Tuning a nanobody against an S4 domain protein

The target was an RNA-binding S4 domain-containing protein from Eubacteriales, or possibly one domain of it.

Target sequence: MKQQISIDTPFIRLCDLLKYSGAAETGGQAKLVIQSGEVLVNGEVCTMRGKKLYHGDVAAYGGAEYEVCAPSSGSPAPEDPDTAAQPNTPHAGT

Starting nanobody: QVQLQESGGGLEQAGDSLRLSCAASGLIPNVAGSGWFRQAPGKEREFVAYIGVLTGSLYYTNSVKGRFTISRDNAKNTVYLQMNSLKPEDTAVYYCARIALRDGGYGREVYYYWGQGTQVTVSS

Predicted structure:
């Protein structure tokens, strides 16, 4: 079953997407299933809890798909330099 | 060296059924899951079906839900894709994969072991 998940920001982190969509009840559950290779992003297994998902990106877990619907198209172009300050992608969520 | 071999592909008519098999020649340590992928001419490879080891969750891309079933037989080290109600848009080379996690960290290093592919052609 494919669900569309609307967000007001350009992206959502994978662990947050799973919690926000209800696919995982807690951050610990989201961490476990992602790190165990149970989650796909755009058809590839993804073990990074902090993977940024943009408009049109699809996470799959538990027999369902979760498509991100965001205000921007998910262009690879750089973000506004005045707001760019987040170089690391690993997220220590618990 | 582990190799994956797909079999069962062929030419079918729309509405027919076909079963693909994917046998592994040895053990792959720390397998997190198994999947089927396909690549139609002129298109990128796309995900079809996945089964995870931890929860046994089954996942299918939308276009095959209700028609395809992934399964595995651990005793034979084999993964299957049962393809029912075939459509011409299912025409592609089908690849099986084993997804393994390595180097002491679940969720840190993901390795795909790919088969060589088997052609499925569905005519109307």

The target site included the end of a helix (Q35, S36), loop residues from G37 to T47, and two strands joined by a turn (A60 to E65). Numbering runs sequentially along each chain and follows no antibody scheme. All structures and outcomes here were computational predictions, assessed at the interface and never measured. Each round mutated the best nanobody so far, called the parent.

Round 1. Y50→H changed a CDR2 tyrosine that had rested against target L40 and V45 and hydrogen-bonded to the G37 backbone. The variant was predicted to bind far better and became the parent. Histidine kept only the L40 contact, and the nanobody shifted. Binder V53, L54 and T55 lost hydrogen bonds to target E38, while binder Y59 gained one to the target's G63 backbone and binder R108 met target T47. The smaller ring probably allowed a more favorable seating.

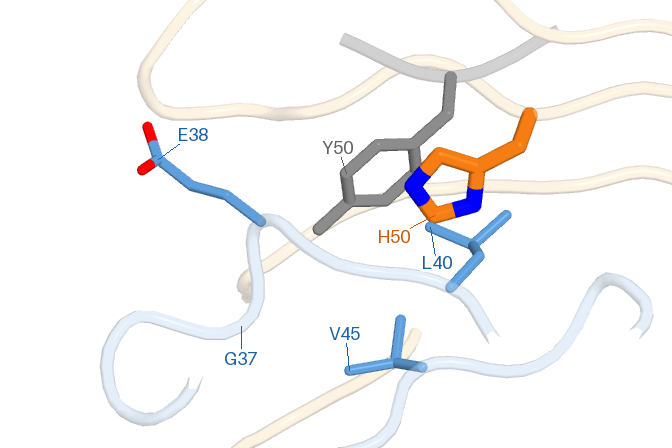
Y50→H, with the old side chain in gray, the new one in orange, and target G37, E38, L40 and V45 in blue. Each close-up shows one of several predicted models, with close polar atoms joined by dashes; a bond that most other predictions lack is treated as absent in the text.

Round 2. Y59→G + L101→S + R108→T altered CDR2 and CDR3 together. Y59 had lain against target L40, A60, Y61 and G63, hydrogen-bonding to the backbone from Y61 to G63. L101 had touched target S36 and G37, and R108 had bonded to target Q35 and T47. The predicted effect was strongly negative. No reliable binding pose emerged, and this round alone could not apportion the blame.

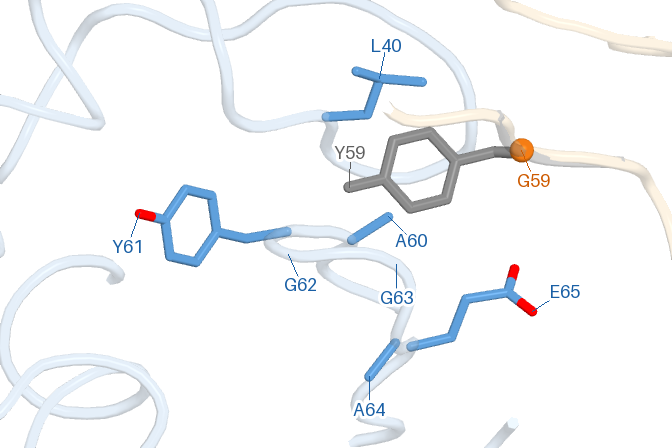
Y59→G overlaid on the parent's pose, near target L40 and A60 to E65.

Round 3. Y59→R replaced the ring lying on the target's turn with a long, charged side chain. This was predicted to be highly damaging. The nanobody could not be placed with confidence, perhaps because flexible arginine was a poor substitute for a flat aromatic ring.

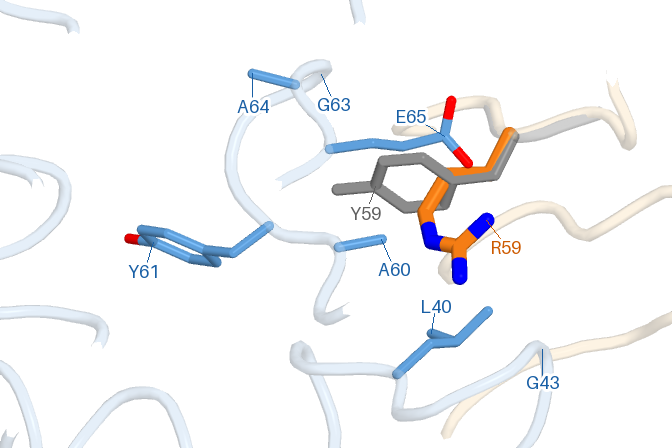
Y59→R overlaid on the parent's pose, near target L40, A60, Y61 and G63.

Round 4. R108→L changed a CDR3 residue that had hydrogen-bonded to the backbone of target Q35, leaned on T47 and bonded to T47 through its own backbone. The variant was predicted to bind worse. Leucine touched Q35 but made neither bond, and losing the hold on T47 was a plausible cause.

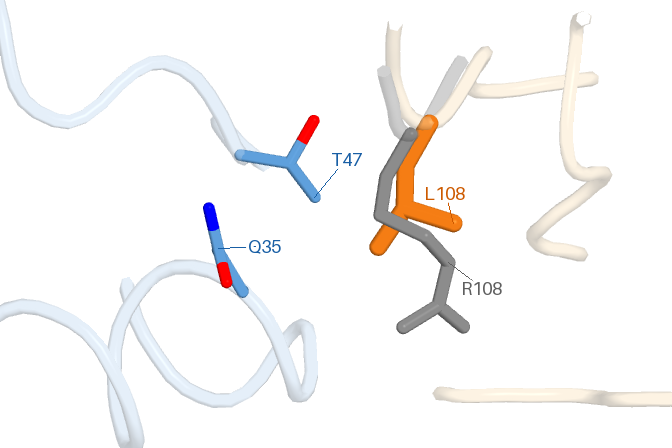
R108→L beside target Q35 and T47.

Round 5. Y59→G, this time alone, removed the side chain that had spanned target L40 and the turn. It was predicted to be severely deleterious. No dependable pose remained, suggesting that the ring was an anchor. This mutation would have been enough to explain round 2.

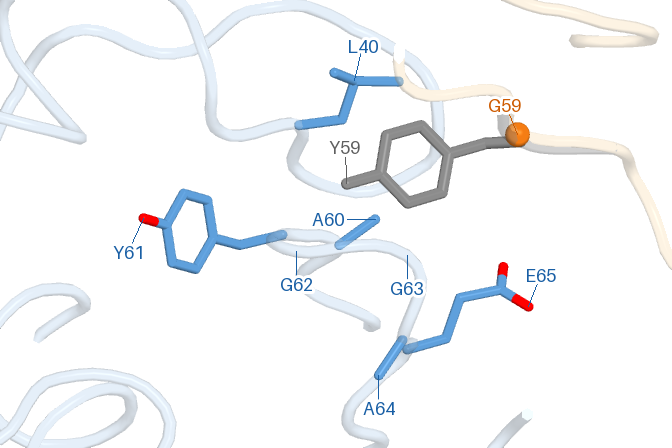
Y59→G overlaid on the parent's pose, with target L40 and A60 to E65.

Round 6. G33→L added a side chain at a CDR1 position that had made no consistent contact with the target. The design was predicted to bind far worse, and its placement became uncertain. Lost contacts could not explain this, though leucine may have crowded the interface or distorted the loop.

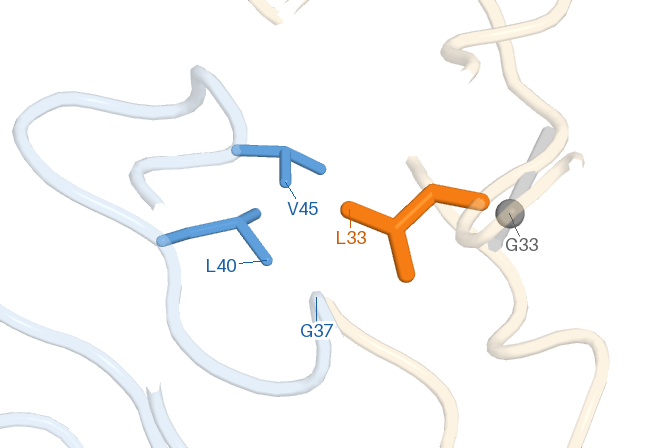
G33→L overlaid on the parent's pose, near target G37, L40 and V45.

Round 7. T55→R put a positive charge at a CDR2 position that had only grazed target E38. The predicted effect was sharply negative. Although arginine can pair with glutamate, no convincing complex formed in the model. Its bulk may have been the problem, but the contacts left that open.

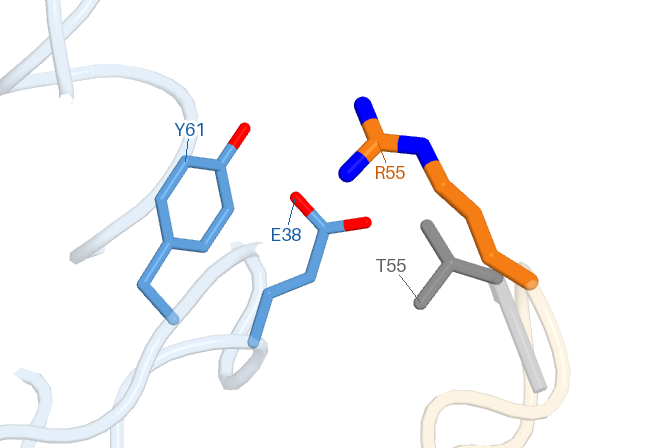
T55→R overlaid on the parent's pose, near target E38 and Y61.

Round 8. L54→E placed an acid where a CDR2 leucine had rested on target E38. The mutation was predicted to be neutral, and the parent was kept. Glutamate made only glancing contact with E38, as might be expected of like charges, so leucine's packing there probably contributed little.

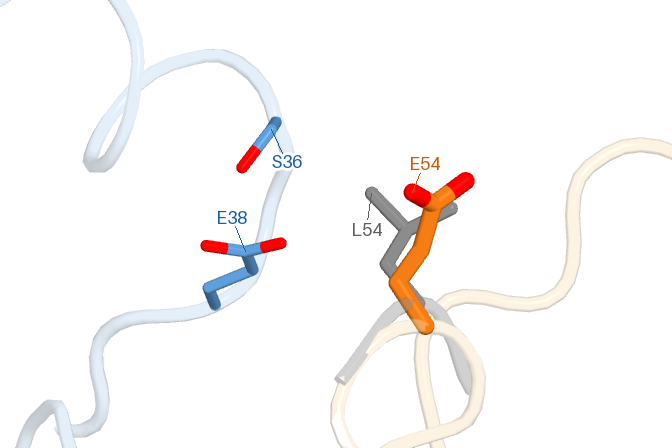
L54→E beside target S36 and E38.

Round 9. L54→K + Y59→G + L101→F changed residues that had touched the target at E38, at L40 and the turn, and at S36 and G37, respectively. The combination was predicted to be very damaging and gave no trustworthy pose. Since Y59→G had done the same alone, little could be learned about its companions.

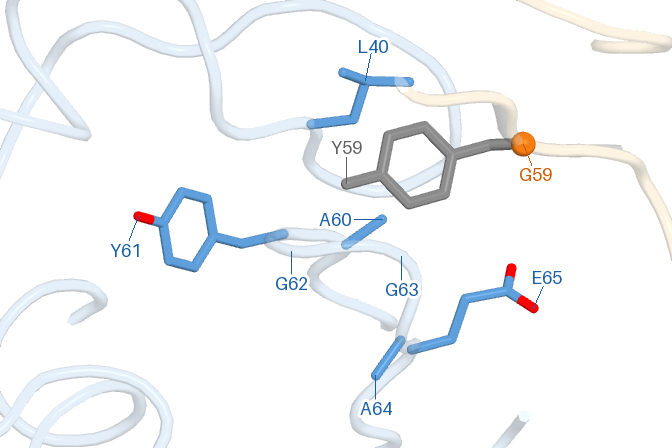
Y59→G overlaid on the parent's pose, facing target L40 and A60 to E65.

Round 10. In T55→R + R108→S + Y112→S, T55 had brushed target E38, R108 had held target Q35 and T47, and Y112 in CDR3 had hydrogen-bonded to the backbone of target V45. This variant was predicted to bind far worse. Its position on the target was unresolved. T55→R could have accounted for that by itself, leaving the cost of the serines unknown.

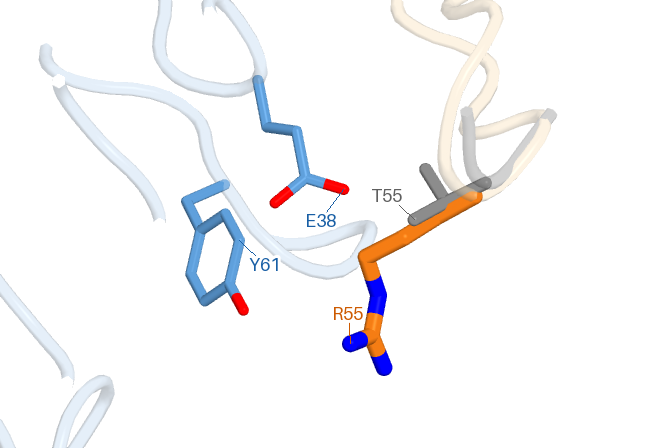
T55→R overlaid on the parent's pose, with target E38 and Y61.

Round 11. Y59→H exchanged the tyrosine on target L40 and the turn for a smaller ring. It was predicted to be tolerated, with no clear gain, and was not carried forward. Histidine kept the packing and the G63 backbone bond, lost the bonds to Y61 and G62, and added one to target E65. Binder S57 also reached target G62. An aromatic ring able to hydrogen-bond seemed to be what this spot needed.

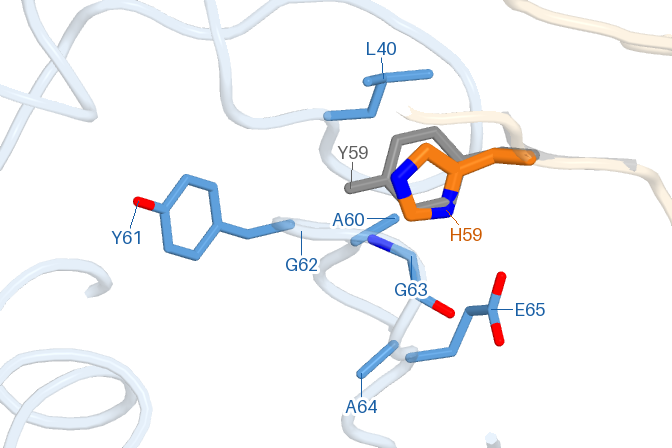
Y59→H with the parent overlaid on the variant's pose, near target L40 and A60 to E65.

Round 12. R108→P put proline in place of the arginine bonded to target Q35 and T47. The change was predicted to be beneficial, making this the new parent. Proline gave up the bond to Q35 but nestled against both residues and, unlike leucine, retained the backbone bond to T47. Its rigid ring may have held CDR3 in a shape suited to that bond.

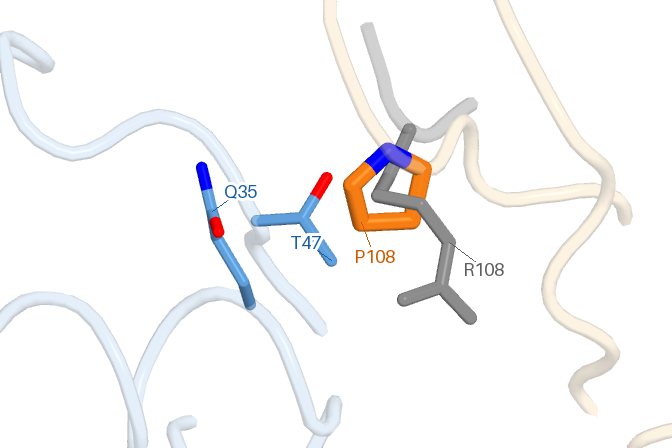
R108→P beside target Q35 and T47.

Round 13. L54→I + I99→A + L101→I reshaped hydrophobic side chains that had touched the target at E38, at V45, and at S36 and G37, respectively. Together they were predicted to be strongly deleterious. The nanobody adopted a different pose. I54 met target L32 and S36 and bonded through its backbone to E38, A99 had no lasting contact, and I101 moved to target Q35. The rearrangement probably carried the cost, but no single cause was isolated.

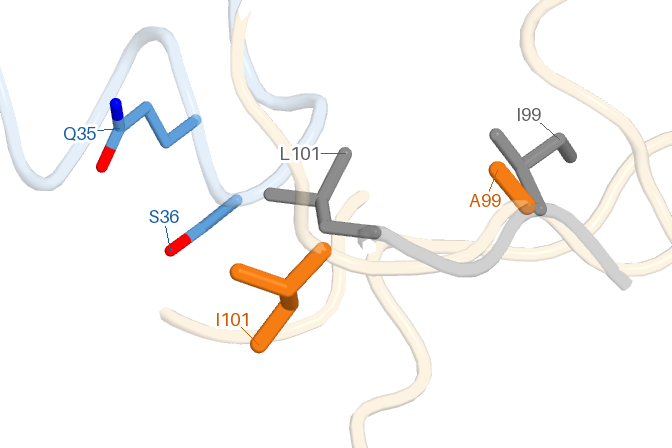
L101→I and I99→A with the parent overlaid on the variant's pose, near target Q35 and S36.

Round 14. L54→I + I99→A + Y111→F changed the residues on target E38 and V45, plus a CDR3 tyrosine with no regular target contact. This set was predicted to be advantageous and was carried forward. I54 and A99 still touched E38 and V45, and F111 stayed off the target. Binder Y112 gained contact with target E44, while binder P108 stopped packing against target T47. These small changes did not clearly explain the gain. The contrast with round 13 cast suspicion on L101→I, although Y111→F could instead have rescued the shared pair.

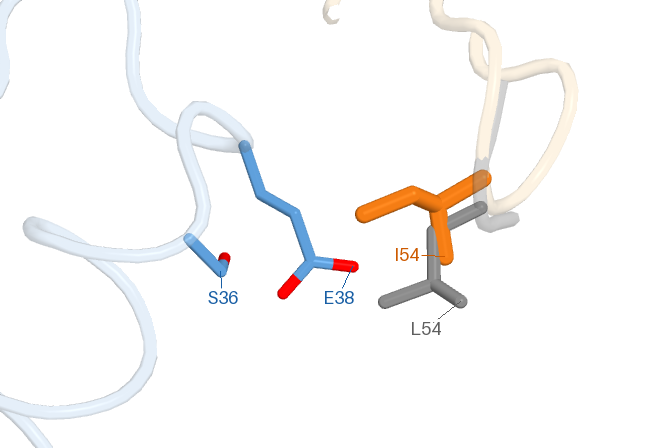
L54→I beside target S36 and E38.

Round 15. H50→Y restored the original tyrosine where histidine had been touching target L40. The reversion was predicted to bind far worse. No pose could be assigned reliably, suggesting that the larger ring did not fit the seating adopted since round 1.

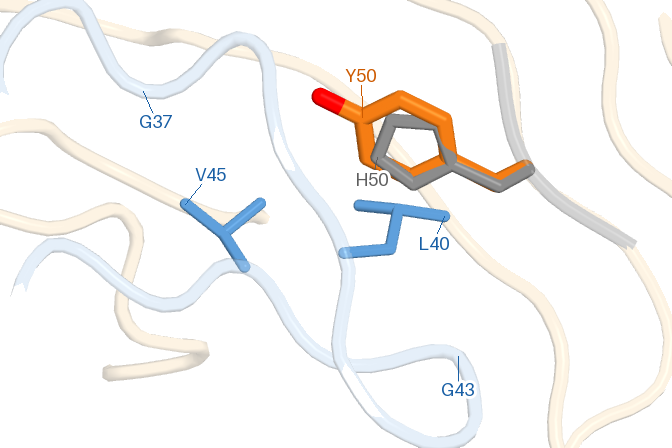
H50→Y overlaid on the parent's pose, near target G37, L40, G43 and V45.

Round 16. Y112→F removed the hydroxyl from a tyrosine that had lain against target E44 and bonded to the V45 backbone. The predicted effect was large and negative, with no well-defined complex. Because phenylalanine retains the ring, the missing hydrogen bond was the likely reason.

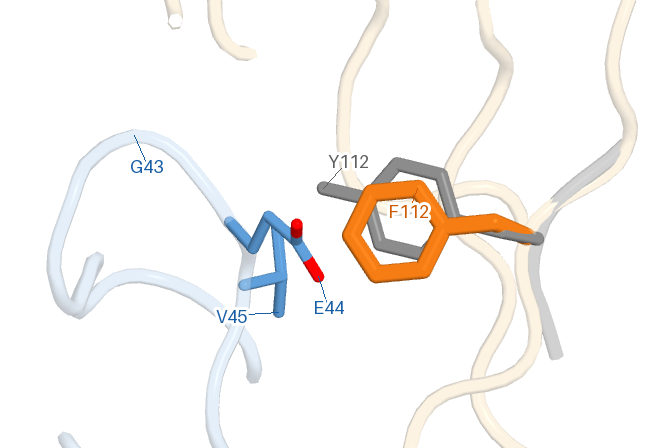
Y112→F overlaid on the parent's pose, near target G43, E44 and V45.

The best design came from round 14 and carried Y50→H + L54→I + I99→A + R108→P + Y111→F. It was predicted to bind far better than the starting nanobody, with a confidently modelled interface.

Final nanobody: QVQLQESGGGLEQAGDSLRLSCAASGLIPNVAGSGWFRQAPGKEREFVAHIGVITGSLYYTNSVKGRFTISRDNAKNTVYLQMNSLKPEDTAVYYCARAALRDGGYGPEVFYYWGQGTQVTVSS

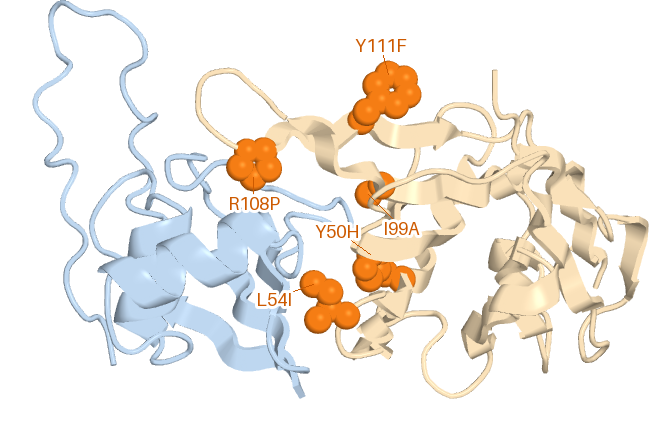
The final complex, with the target in pale blue, the nanobody in pale orange, and side chains that differ from the start as orange spheres.

The predictions favored a binder that hydrogen-bonded to the target's exposed backbone while covering target L40 and V45. Binder position 59 needed a polar aromatic ring, tyrosine or histidine, against the turn, and position 112 needed tyrosine's hydroxyl for the V45 backbone. Histidine was preferred to tyrosine at 50, over target L40. Proline did best at 108, where it preserved the backbone bond to target T47.

Around these, binder A99 and V110 covered target V45, and binder L101 sat on target G37. Framework K65 formed a salt bridge with target E65, though its value was never tested. Binder position 54 was comparatively forgiving. The predictions argued against glycine or arginine at 59, leucine at 33 or 108, arginine at 55 and phenylalanine at 112, and more tentatively against isoleucine at 101.